The target is the archaeal sulfurtransferase complex subunit TusB.

Target sequence: MKTILFLNKLDPQAISLAEALREKGEEVDAVLIQDAVYLALRGGRYSADVERAVENGVRFYLLENDVEKRGIRHKLTADPELVDYDALVELLLREDRRVLNL

Starting antibody Fv, with VH and VL each numbered sequentially: VH: QVQLVQSGGEVKKPGASVKVSCKASGYTGDEQMFSWVRQAPGQGLEWMGWIFSIMGATKYAQKVQGRVSMTIDTHTSTANMELRSLRSDDTAVYYCAKYGLNGNLEGNSYYMGVWGQGTTVTVSS VL: DVVMTQSPLSLPVTLGQPASISCRSSQSDLYDGDNDDLSWFQQRPGQSPRRLIYKVSNRLSGVPDRFSGSGSGTDFTLKISRVEAEDVGVYYCMQRIGTEHTFGGGTKVEIK

This is the structural model for those sequences.
């Protein structure tokens, strides 16, 4: 199973869910927009959780515009992939996976 | 179930603009995405573009680029499409179709799975 | 520019017999990693389009199993194993490449 976790709020429970799905053998992409991009802030409260999730095979995609607006482009942990609107929408339009809005 | 109800048909003169609305009911998610598809009389389906509620992101088909604007009012779950500088070859039935972002592979509403009833726009002198 | 070519344009079929509709794309979407994102739609007379098939061969819920899709790359086929009266209408393929969608020109299925 391939799963996208689509997150627009600063909610660390989404990281726990991502890791639980990885333990079940699912492919997991975490797509972070708006304030959720702060989850990946280097040295932030949740940066260790994100780093562990990446080590467990979770892939993080952050909306580039939200990262730039917040001035954190060079302050992100775990080297996440930055996506523009078109790339974000393409990820959501792939029909071989479920999308969970969190 | 999600249902899409579109605004009524319109008759317009060349050079005018038309706005077609599409209200989604039975949907509770915050993120909304719609496509607009038109069909000229006796012709096939033509994709016009999509609108995603996040930051008002849009993609328009090249044939209508520059003449079309799409918006979503997330409070009312209403998608709007405006087509400007109308020509006689814009005469068509205009459909909205909703993307099931909250849907997963377990449902049948993914990816243009839910369509409105269509809105007839007639452009005549 | 993607061009989707359907054949035949008109397909008269005897009730209870099979029907086969071809769709050819001018462009493969193998590059974008979500290859063969091709759908089939049915439009009955006077109705809105209804999606039947996604990702080449996956039937949506409520679509009868007499409908099947196949193909890859640039060549795709929709088959109706035994045409019923309710299958009259126009069938469209649609390919997604990136975030853009292109419909085929349609195939009219009618009972002869």
């Amino acid at each position: 199973m391939k799963t996208i976790l689509f997150l627009n709020k600063l909610d660390p429970q989404a990281i726990s869910l991502a890791e639980a799905l990885r333990e079940k053998g699912e492919e997991v992409d975490a797509v972070l927009i708006q304030d959720a991009v702060y989850l990946a802030l280097r040295g932030g409260r949740y940066s260790a959780d994100v780093e562990r999730a990446v080590e467990n095979g979770v892939r993080f995609y952050l909306l580039e515009n939200d990262v730039e607006k917040r001035g954190i482009r060079h302050k992100l942990t775990a080297d996440p992939e930055l996506v523009d609107y078109d790339a974000l929408v393409e990820l959501l339009l792939r029909e071989d996976r479920r999308v969970l809005n969190l | 179930q999600v249902q899409l109800v579109q605004s009524g048909g319109e008759v317009k003169k060349p050079g005018a603009s038309v706005k077609v609305s599409c209200k989604a009911s039975g949907y509770t998610g915050d993120e909304q995405m719609f496509s607009w598809v038109r069909q000229a009389p006796g012709q096939g389906l033509e994709w016009m573009g999509w609108i995603f509620s996040i930051m008002g992101a849009t993609k328009y088909a090249q044939k209508v680029q520059g003449r079309v604007s799409m918006t979503i009012d997330t409070h009312t779950s209403t998608a709007n499409m405006e087509l400007r500088s109308l020509r006689s070859d814009d005469t068509a039935v205009y459909y909205c179709a909703k993307y099931g972002l909250n849907g997963n592979l377990e449902g049948n509403s993914y990816y243009m799975g839910v369509w409105g009833q269509g809105t007839t726009v007639t452009v005549s002198s | 520019d993607v061009v989707m070519t359907q054949s035949p344009l008109s397909l008269p079929v005897t009730l209870g017999q099979p029907a086969s509709i071809s769709c050819r794309s001018s462009q493969s979407d193998l590059y974008d990693g979500d290859n063969d994102d091709l759908s089939w739609f049915q439009q009955r007379p006077g109705q809105s389009p209804r999606r039947l098939i996604y990702k080449v061969s996956n039937r949506l819920s409520g679509v009868p199993d007499r409908f099947s899709g196949s193909g890859s790359g640039t060549d795709f086929t929709l088959k109706i194993s035994r045409v019923e009266a309710e299958d009259v209408g126009v069938y469209y393929c649609m390919q997604r490449i990136g975030t853009e969608h292109t419909f085929g020109g349609g195939t009219k299925v009618e009972i002869k």

All structures and outcomes here come from computational prediction, and no binding has been measured.

## Trial 1: VH 102 and 103

Two replacements enter CDR-H3 of VH: N to D at position 102 and G to Y at position 103. The design ranks about the same as the starting Fv, which remains the incumbent.

Both positions graze target V99 before and after, while VH 102 loses a faint contact with target N101. This stretch seems peripheral enough to accept a charge and a large ring together.

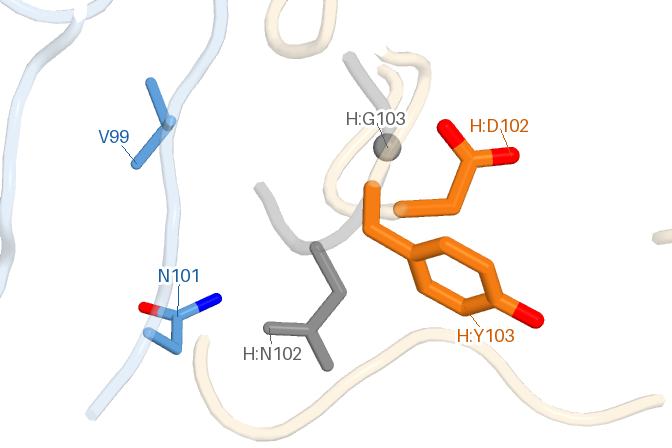
VH N102D and G103Y beside target V99 and N101, with old side chains in gray, new ones in orange and target residues in blue. The close-ups each come from a single predicted structure, whose polar contacts are dashed; a bond that most other predictions lack is treated as absent in the text.

## Trial 2: VH 104 and VL 32

The replacements are N to S at VH position 104 and D to N at VL position 32. The ranking holds level, and neither is kept.

VH N104 brushes target V99 and L100, whereas serine brushes only L100. In CDR-L1, VL N32 removes a like-charge pairing with target E90 but makes little contact in return. Relieving that repulsion brings no evident benefit here.

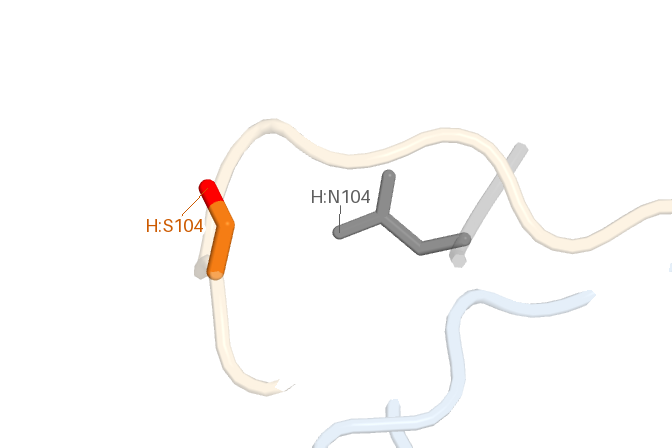
VH N104S, with the old binder laid onto the new pose and no target residue near enough to draw.

## Trial 3: VH 104 and VL 98

This trial pairs N to D at VH position 104 with G to P at VL position 98. It ranks far worse than the incumbent.

The pose shifts. VH D104 gains a backbone hydrogen bond with target R98, VL D32 forms a salt bridge with target R94, and VL R96 bonds to the backbone of target L93. However, VH M33 and F52 lose target V89, and VL K55 loses target E95. The new polar links apparently cannot repay the lost packing. VL 98 only grazes target E90 either way, but a rigid proline could distort CDR-L3.

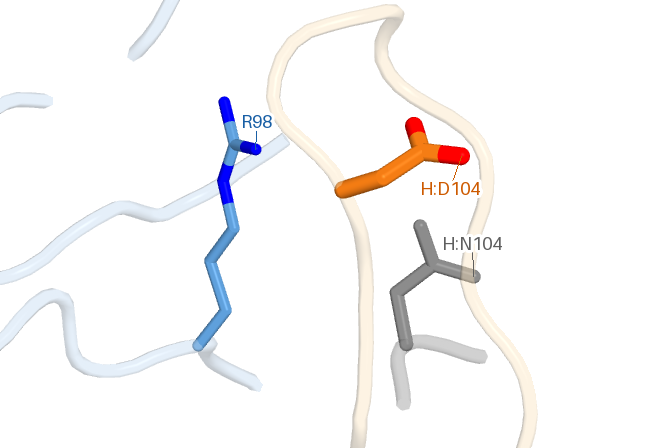
VH N104D near target R98, with the old binder laid onto the new pose.

## Trial 4: VL 54 and 96

VL takes Y to D at position 54 and R to N at position 96. The result ranks far worse.

In the incumbent, the framework residue VL Y54 lies against target E95, and VL R96 in CDR-L3 rests on target L93. The variant has no reliable pose. Aspartate would put an acid beside an acid, and asparagine lacks arginine's reach, so either could be responsible.

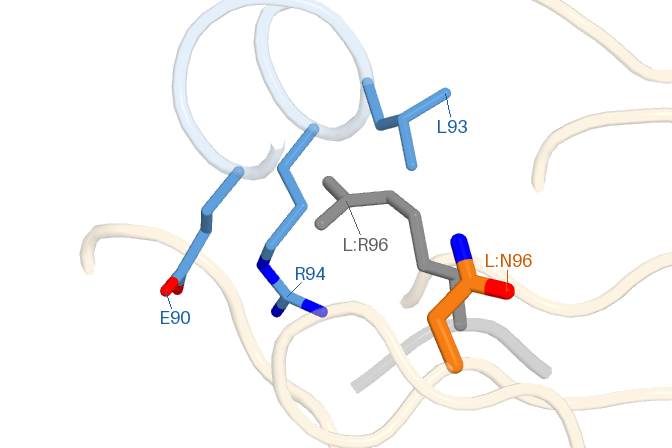
VL R96N with target E90, L93 and R94.

## Trial 5: VH 103 and VL 37

With G to S at VH position 103 and D to E at VL position 37, the ranking is essentially unchanged, and the incumbent stays.

VH S103 skims target V99, L100 and N101, where glycine skims only V99. In CDR-L1, VL E37 is longer than aspartate but still holds a negative charge near target E95, leaving the mismatch in place.

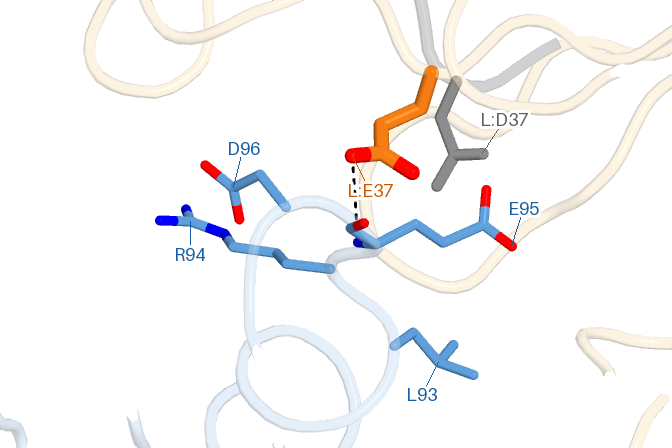
VL D37E with target L93, R94, E95 and D96.

## Trial 6: VH 99 and VL 99

The replacements are Y to I at VH position 99 and T to F at VL position 99. Together they rank far worse.

VH Y99 normally covers target L93. VL T99 hydrogen-bonds to target D86 and fits against D86, V89, E90 and L93 along a helix. The variant cannot be placed with confidence. Phenylalanine lacks the hydroxyl and may crowd this snug site, while isoleucine may fall short of the tyrosine's contact.

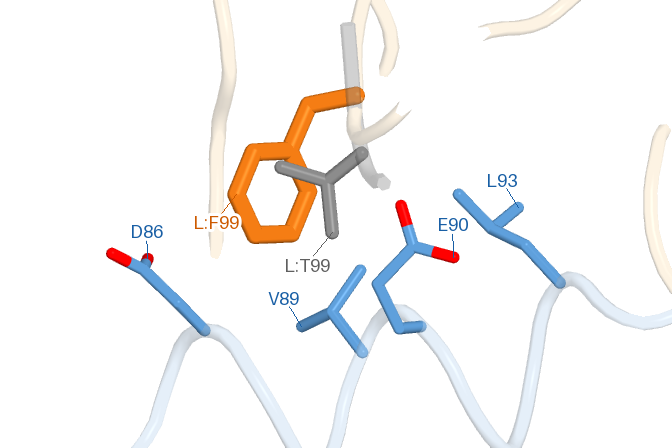
VL T99F with target D86, V89, E90 and L93.

## Trial 7: VH 52 and VL 96

Here F to L at VH position 52 accompanies R to Q at VL position 96. This design ranks far worse.

VH F52, in CDR-H2, fills a hydrophobic patch formed by target F6, L88, V89 and L92, which leucine would probably cover less fully. No dependable pose emerges, as in the earlier trial that removes VL R96. That casts suspicion on losing the arginine, although neither trial isolates it.

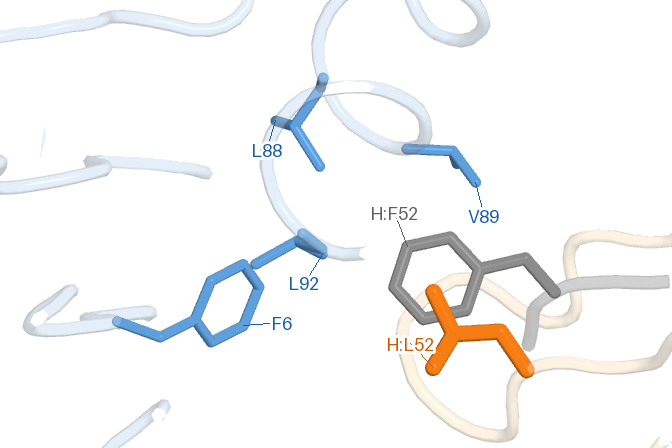
VH F52L with target F6, L88, V89 and L92.

## Trial 8: VL 33

A single replacement, G to D at VL position 33, ranks level with the incumbent and is not retained.

Neither residue makes lasting contact with the target. Although target acids lie near other parts of CDR-L1, this position seems too remote for an added charge to matter.

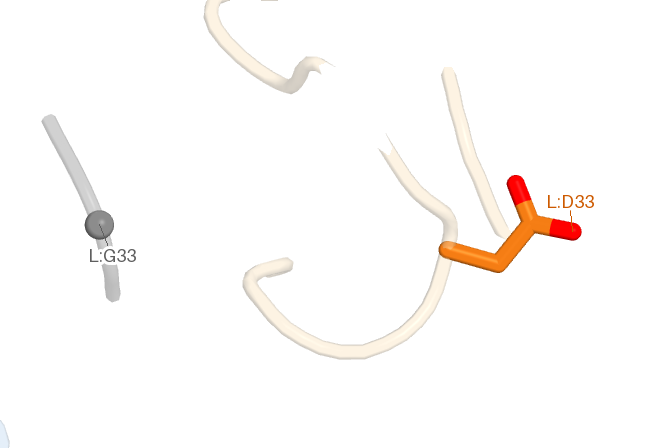
VL G33D, with the old binder laid onto the new pose and no target residue within drawing range.

## Trial 9: VH 50 and VL 99

This trial makes W to L at VH position 50 and T to R at VL position 99. It ranks worse.

VH W50 presses on target V89, whereas leucine only brushes V89 and L93. VL R99 trades threonine's hydrogen bond to target D86 for a salt bridge and loses target L93. Meanwhile VH K59 loses its own bridge to D86, so the acid merely changes partners. New contacts from VH I54 to target Y85 and VH Y99 to target L92 evidently do not compensate.

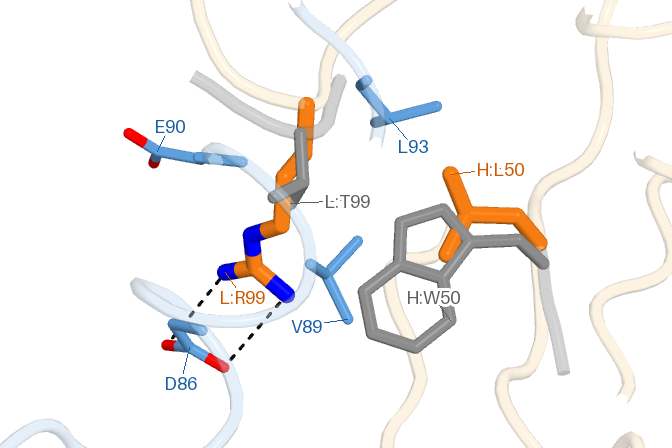
VL T99R and VH W50L with target D86, V89, E90 and L93.

## Trial 10: VL 37

The sole replacement is D to Y at VL position 37. The design ranks better and becomes the incumbent.

The acid near target E95 gives way to a ring that lies against target R94. VL Y31 now packs against target E90, and VL R96 hydrogen-bonds to the backbone of target L93, though VH F52 loses target F6 and VL T99 loses L93. Since glutamate brings no gain here, the benefit plausibly comes from shedding the charge, adding a broad surface against the arginine, or both.

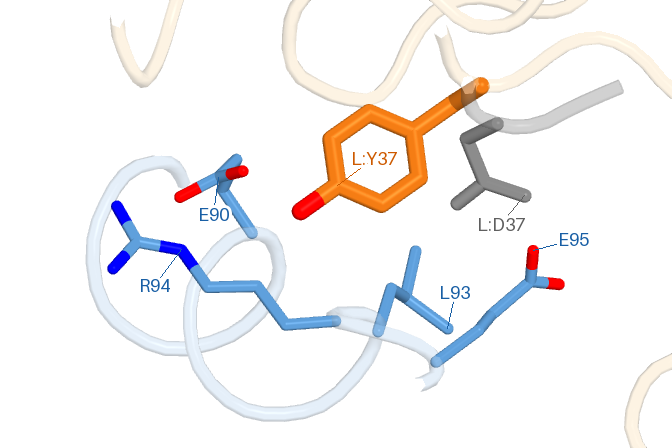
VL D37Y with target E90, L93, R94 and E95.

## Trial 11: VH 105 and VL 37

Next come L to Y at VH position 105 and Y to L at VL position 37. The pair ranks far worse than the new incumbent.

VH Y105 turns a glancing contact with target R98 into packing, but VL L37 no longer reaches target R94. CDR-L3 also loosens: VL R96 loses a salt bridge to target E90, and VL T99 lets go of target D86. This suggests that VL 37 needs more than neutrality, although VH Y105 may share the blame.

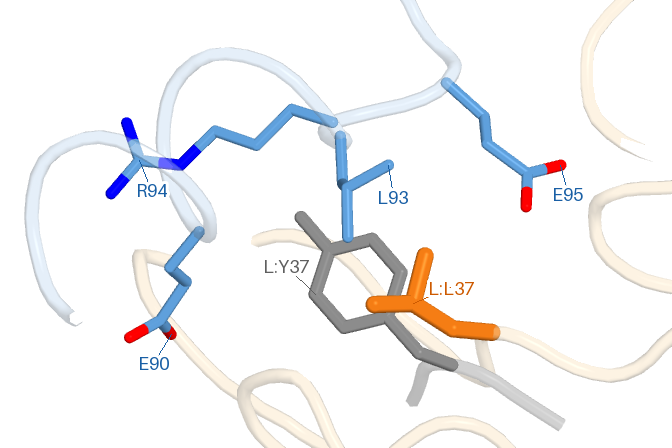
VL Y37L with target E90, L93, R94 and E95.

## Trial 12: VH 52 and 103

VH receives F to A at position 52 and G to R at position 103. The design ranks worse.

VH F52 packs against target V89 and L92, while alanine scarcely reaches V89. Nearby VH I54 loses target I33, though VL T99 regains target L93. VH 103 skims the same target residues as before and has tolerated other side chains, so the missing ring is the likelier cause.

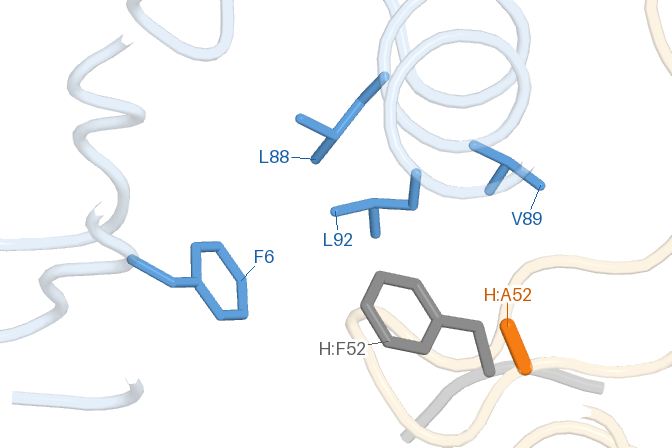
VH F52A with target F6, L88, V89 and L92.

## Trial 13: VH 33 and 55

The VH replacements are M to L at position 33 and M to T at position 55. This design ranks better, and both are carried forward.

Each keeps its target partners: V89 and L93 for VH L33, and Y85 for VH T55. Elsewhere, VH E31 gains packing and a hydrogen bond with target N101, and VH F52 recovers target F6. Shorter, less flexible side chains may let VH settle closer, but their contributions cannot be separated.

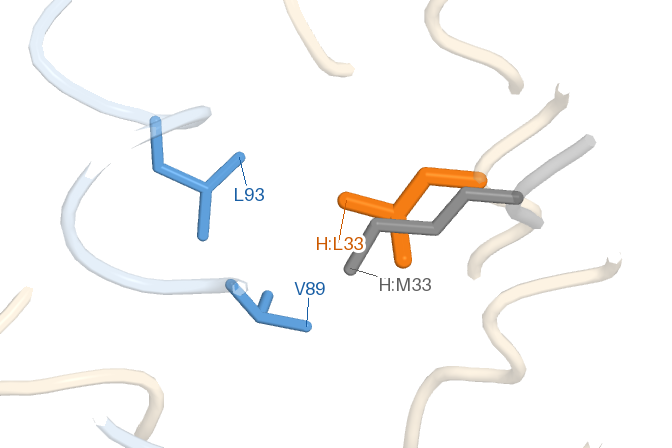
VH M33L with target V89 and L93.

## Trial 14: VH 111 and VL 34

This trial combines Y to P at VH position 111 with D to G at VL position 34. It ranks worse than the incumbent.

VH Y111 in CDR-H3 lies against target L93, while proline contacts target E95 instead, as VL Y37 now also does. VL 34 has no persistent contact in either form. Uncovering the hydrophobic L93 may be the cost, though proline and glycine could also alter their loops.

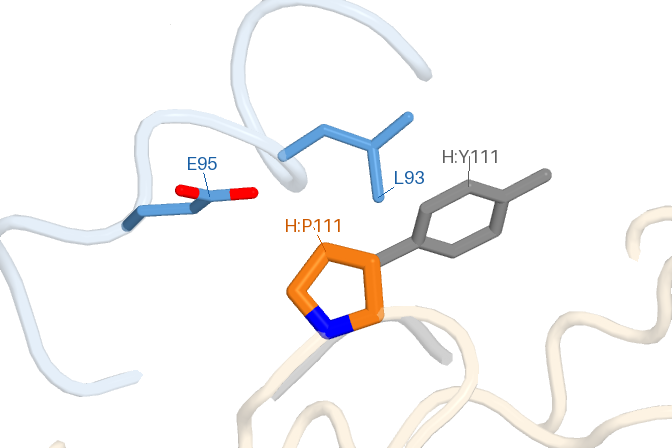
VH Y111P with target L93 and E95.

## Trial 15: VH 31 and 109

VH takes E to L at position 31 and S to Y at position 109. The result ranks better and takes over as the incumbent.

VH L31 gives up glutamate's hydrogen bond to target N101, but still packs there and adds target F6. VH F52 gains target L88, while VH L101 loses target V99. A nonpolar side chain plausibly suits the ring of F6 better than an acid does. VH 109 stays clear of the target, though an indirect contribution remains possible.

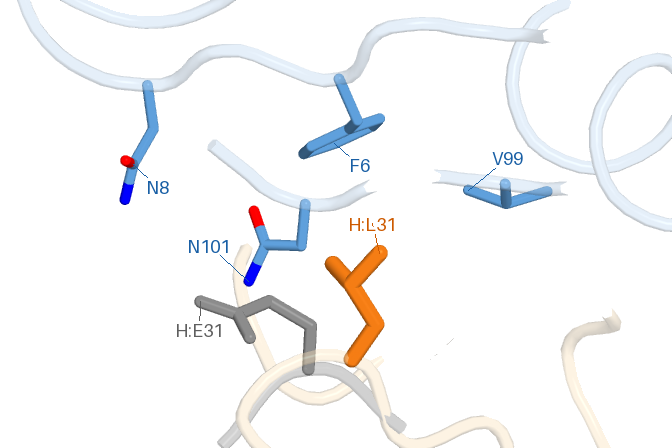
VH E31L with target F6, N8, V99 and N101.

## Trial 16: VH 30 and 57

With D to T at VH position 30 and A to L at VH position 57, the design ranks far worse.

VH 30 grazes target N101 either way, and VH 57 still meets target Y85. However, VH L33 loses target V89, and VL T99 loses its packing on target D86 while picking up L93. The larger leucine may wedge the binder away from the helix.

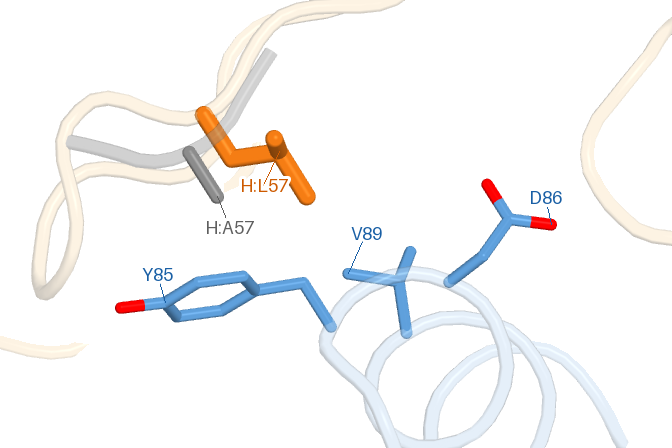
VH A57L with target Y85, D86 and V89.

## Trial 17: VH 57 and 102

The replacements are A to S at VH position 57 and N to D at VH position 102. The ranking barely moves, and the incumbent stands.

VH S57 preserves the contact with target Y85, and VH D102 remains at the fringe of target V99. Tolerance of serine supports the idea that size matters more than polarity at VH 57.

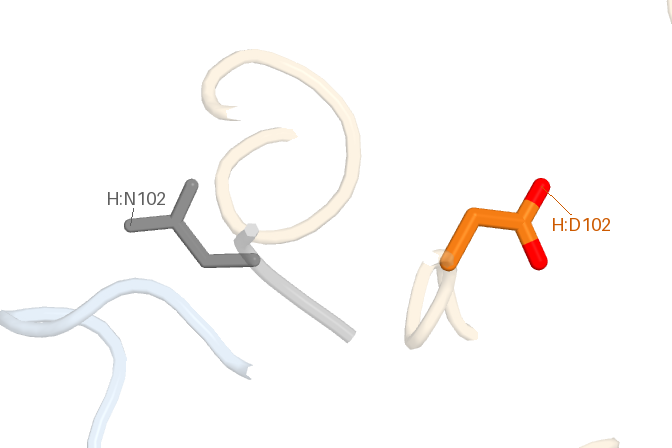
VH N102D, with the old binder laid onto the new pose and no target residue close enough to show.

## Trial 18: VH 31

The only replacement is L to I at VH position 31. It ranks worse, so leucine stays.

Both isomers pack against target F6 and N101, so the contacts do not explain the difference. Isoleucine branches closer to the backbone and may fit less comfortably.

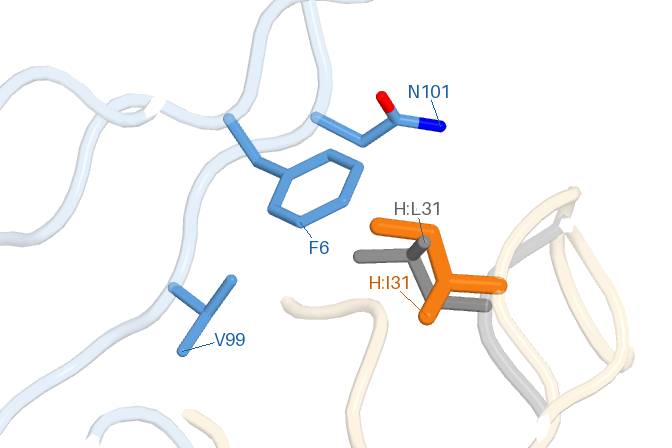
VH L31I with target F6, V99 and N101.

## The resulting design

The best design overall comes from trial 15. It carries VH L31, L33, T55 and Y109 with VL Y37, has a confidently modelled interface, and ranks far better than the start.

Final sequence: VH: QVQLVQSGGEVKKPGASVKVSCKASGYTGDLQLFSWVRQAPGQGLEWMGWIFSITGATKYAQKVQGRVSMTIDTHTSTANMELRSLRSDDTAVYYCAKYGLNGNLEGNYYYMGVWGQGTTVTVSS VL: DVVMTQSPLSLPVTLGQPASISCRSSQSDLYDGDNDYLSWFQQRPGQSPRRLIYKVSNRLSGVPDRFSGSGSGTDFTLKISRVEAEDVGVYYCMQRIGTEHTFGGGTKVEIK

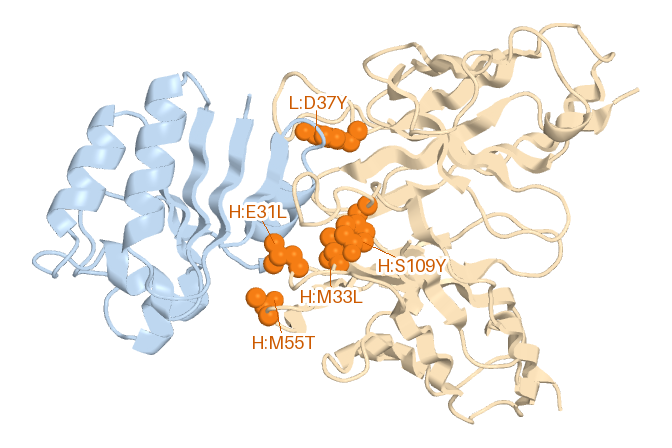
The final complex, with the target in pale blue, the binder in pale orange and side chains that differ from the start as orange spheres.

## What TusB asks of a binder

The predictions favor close hydrophobic coverage of the target helix from Y85 to L93 and the neighboring F6. Aromatic rings at VH 50, 52 and 99 cover target L88, V89, L92 and L93, supported by VH L33 and I54. At VH 31, leucine is preferred to isoleucine. Beside target Y85, compact residues fit: threonine at VH 55, and alanine or serine at VH 57.

Along the target's charged rim, the predictions favor basic residues and tyrosines. VH K59 pairs with target D86, VL R96 with target E90, and VL R51 with target E95. VL Y31 lies against target E90, VL Y37 against target R94, and VL Y54 and VH Y111 against E95. The small hydroxyl-bearing VL T99 bonds to target D86.

The predictions argue against an acid at VL 37. Mostly on the evidence of paired replacements, they also discourage shrinking the contacting aromatics, removing VL R96, enlarging VH 57 or VL 99, and placing proline at VL 98 or VH 111. The replacements tried at VH 102, VH 103 and VL 33 appear to matter little, and a new polar bond is not expected to justify losing packing on the helix.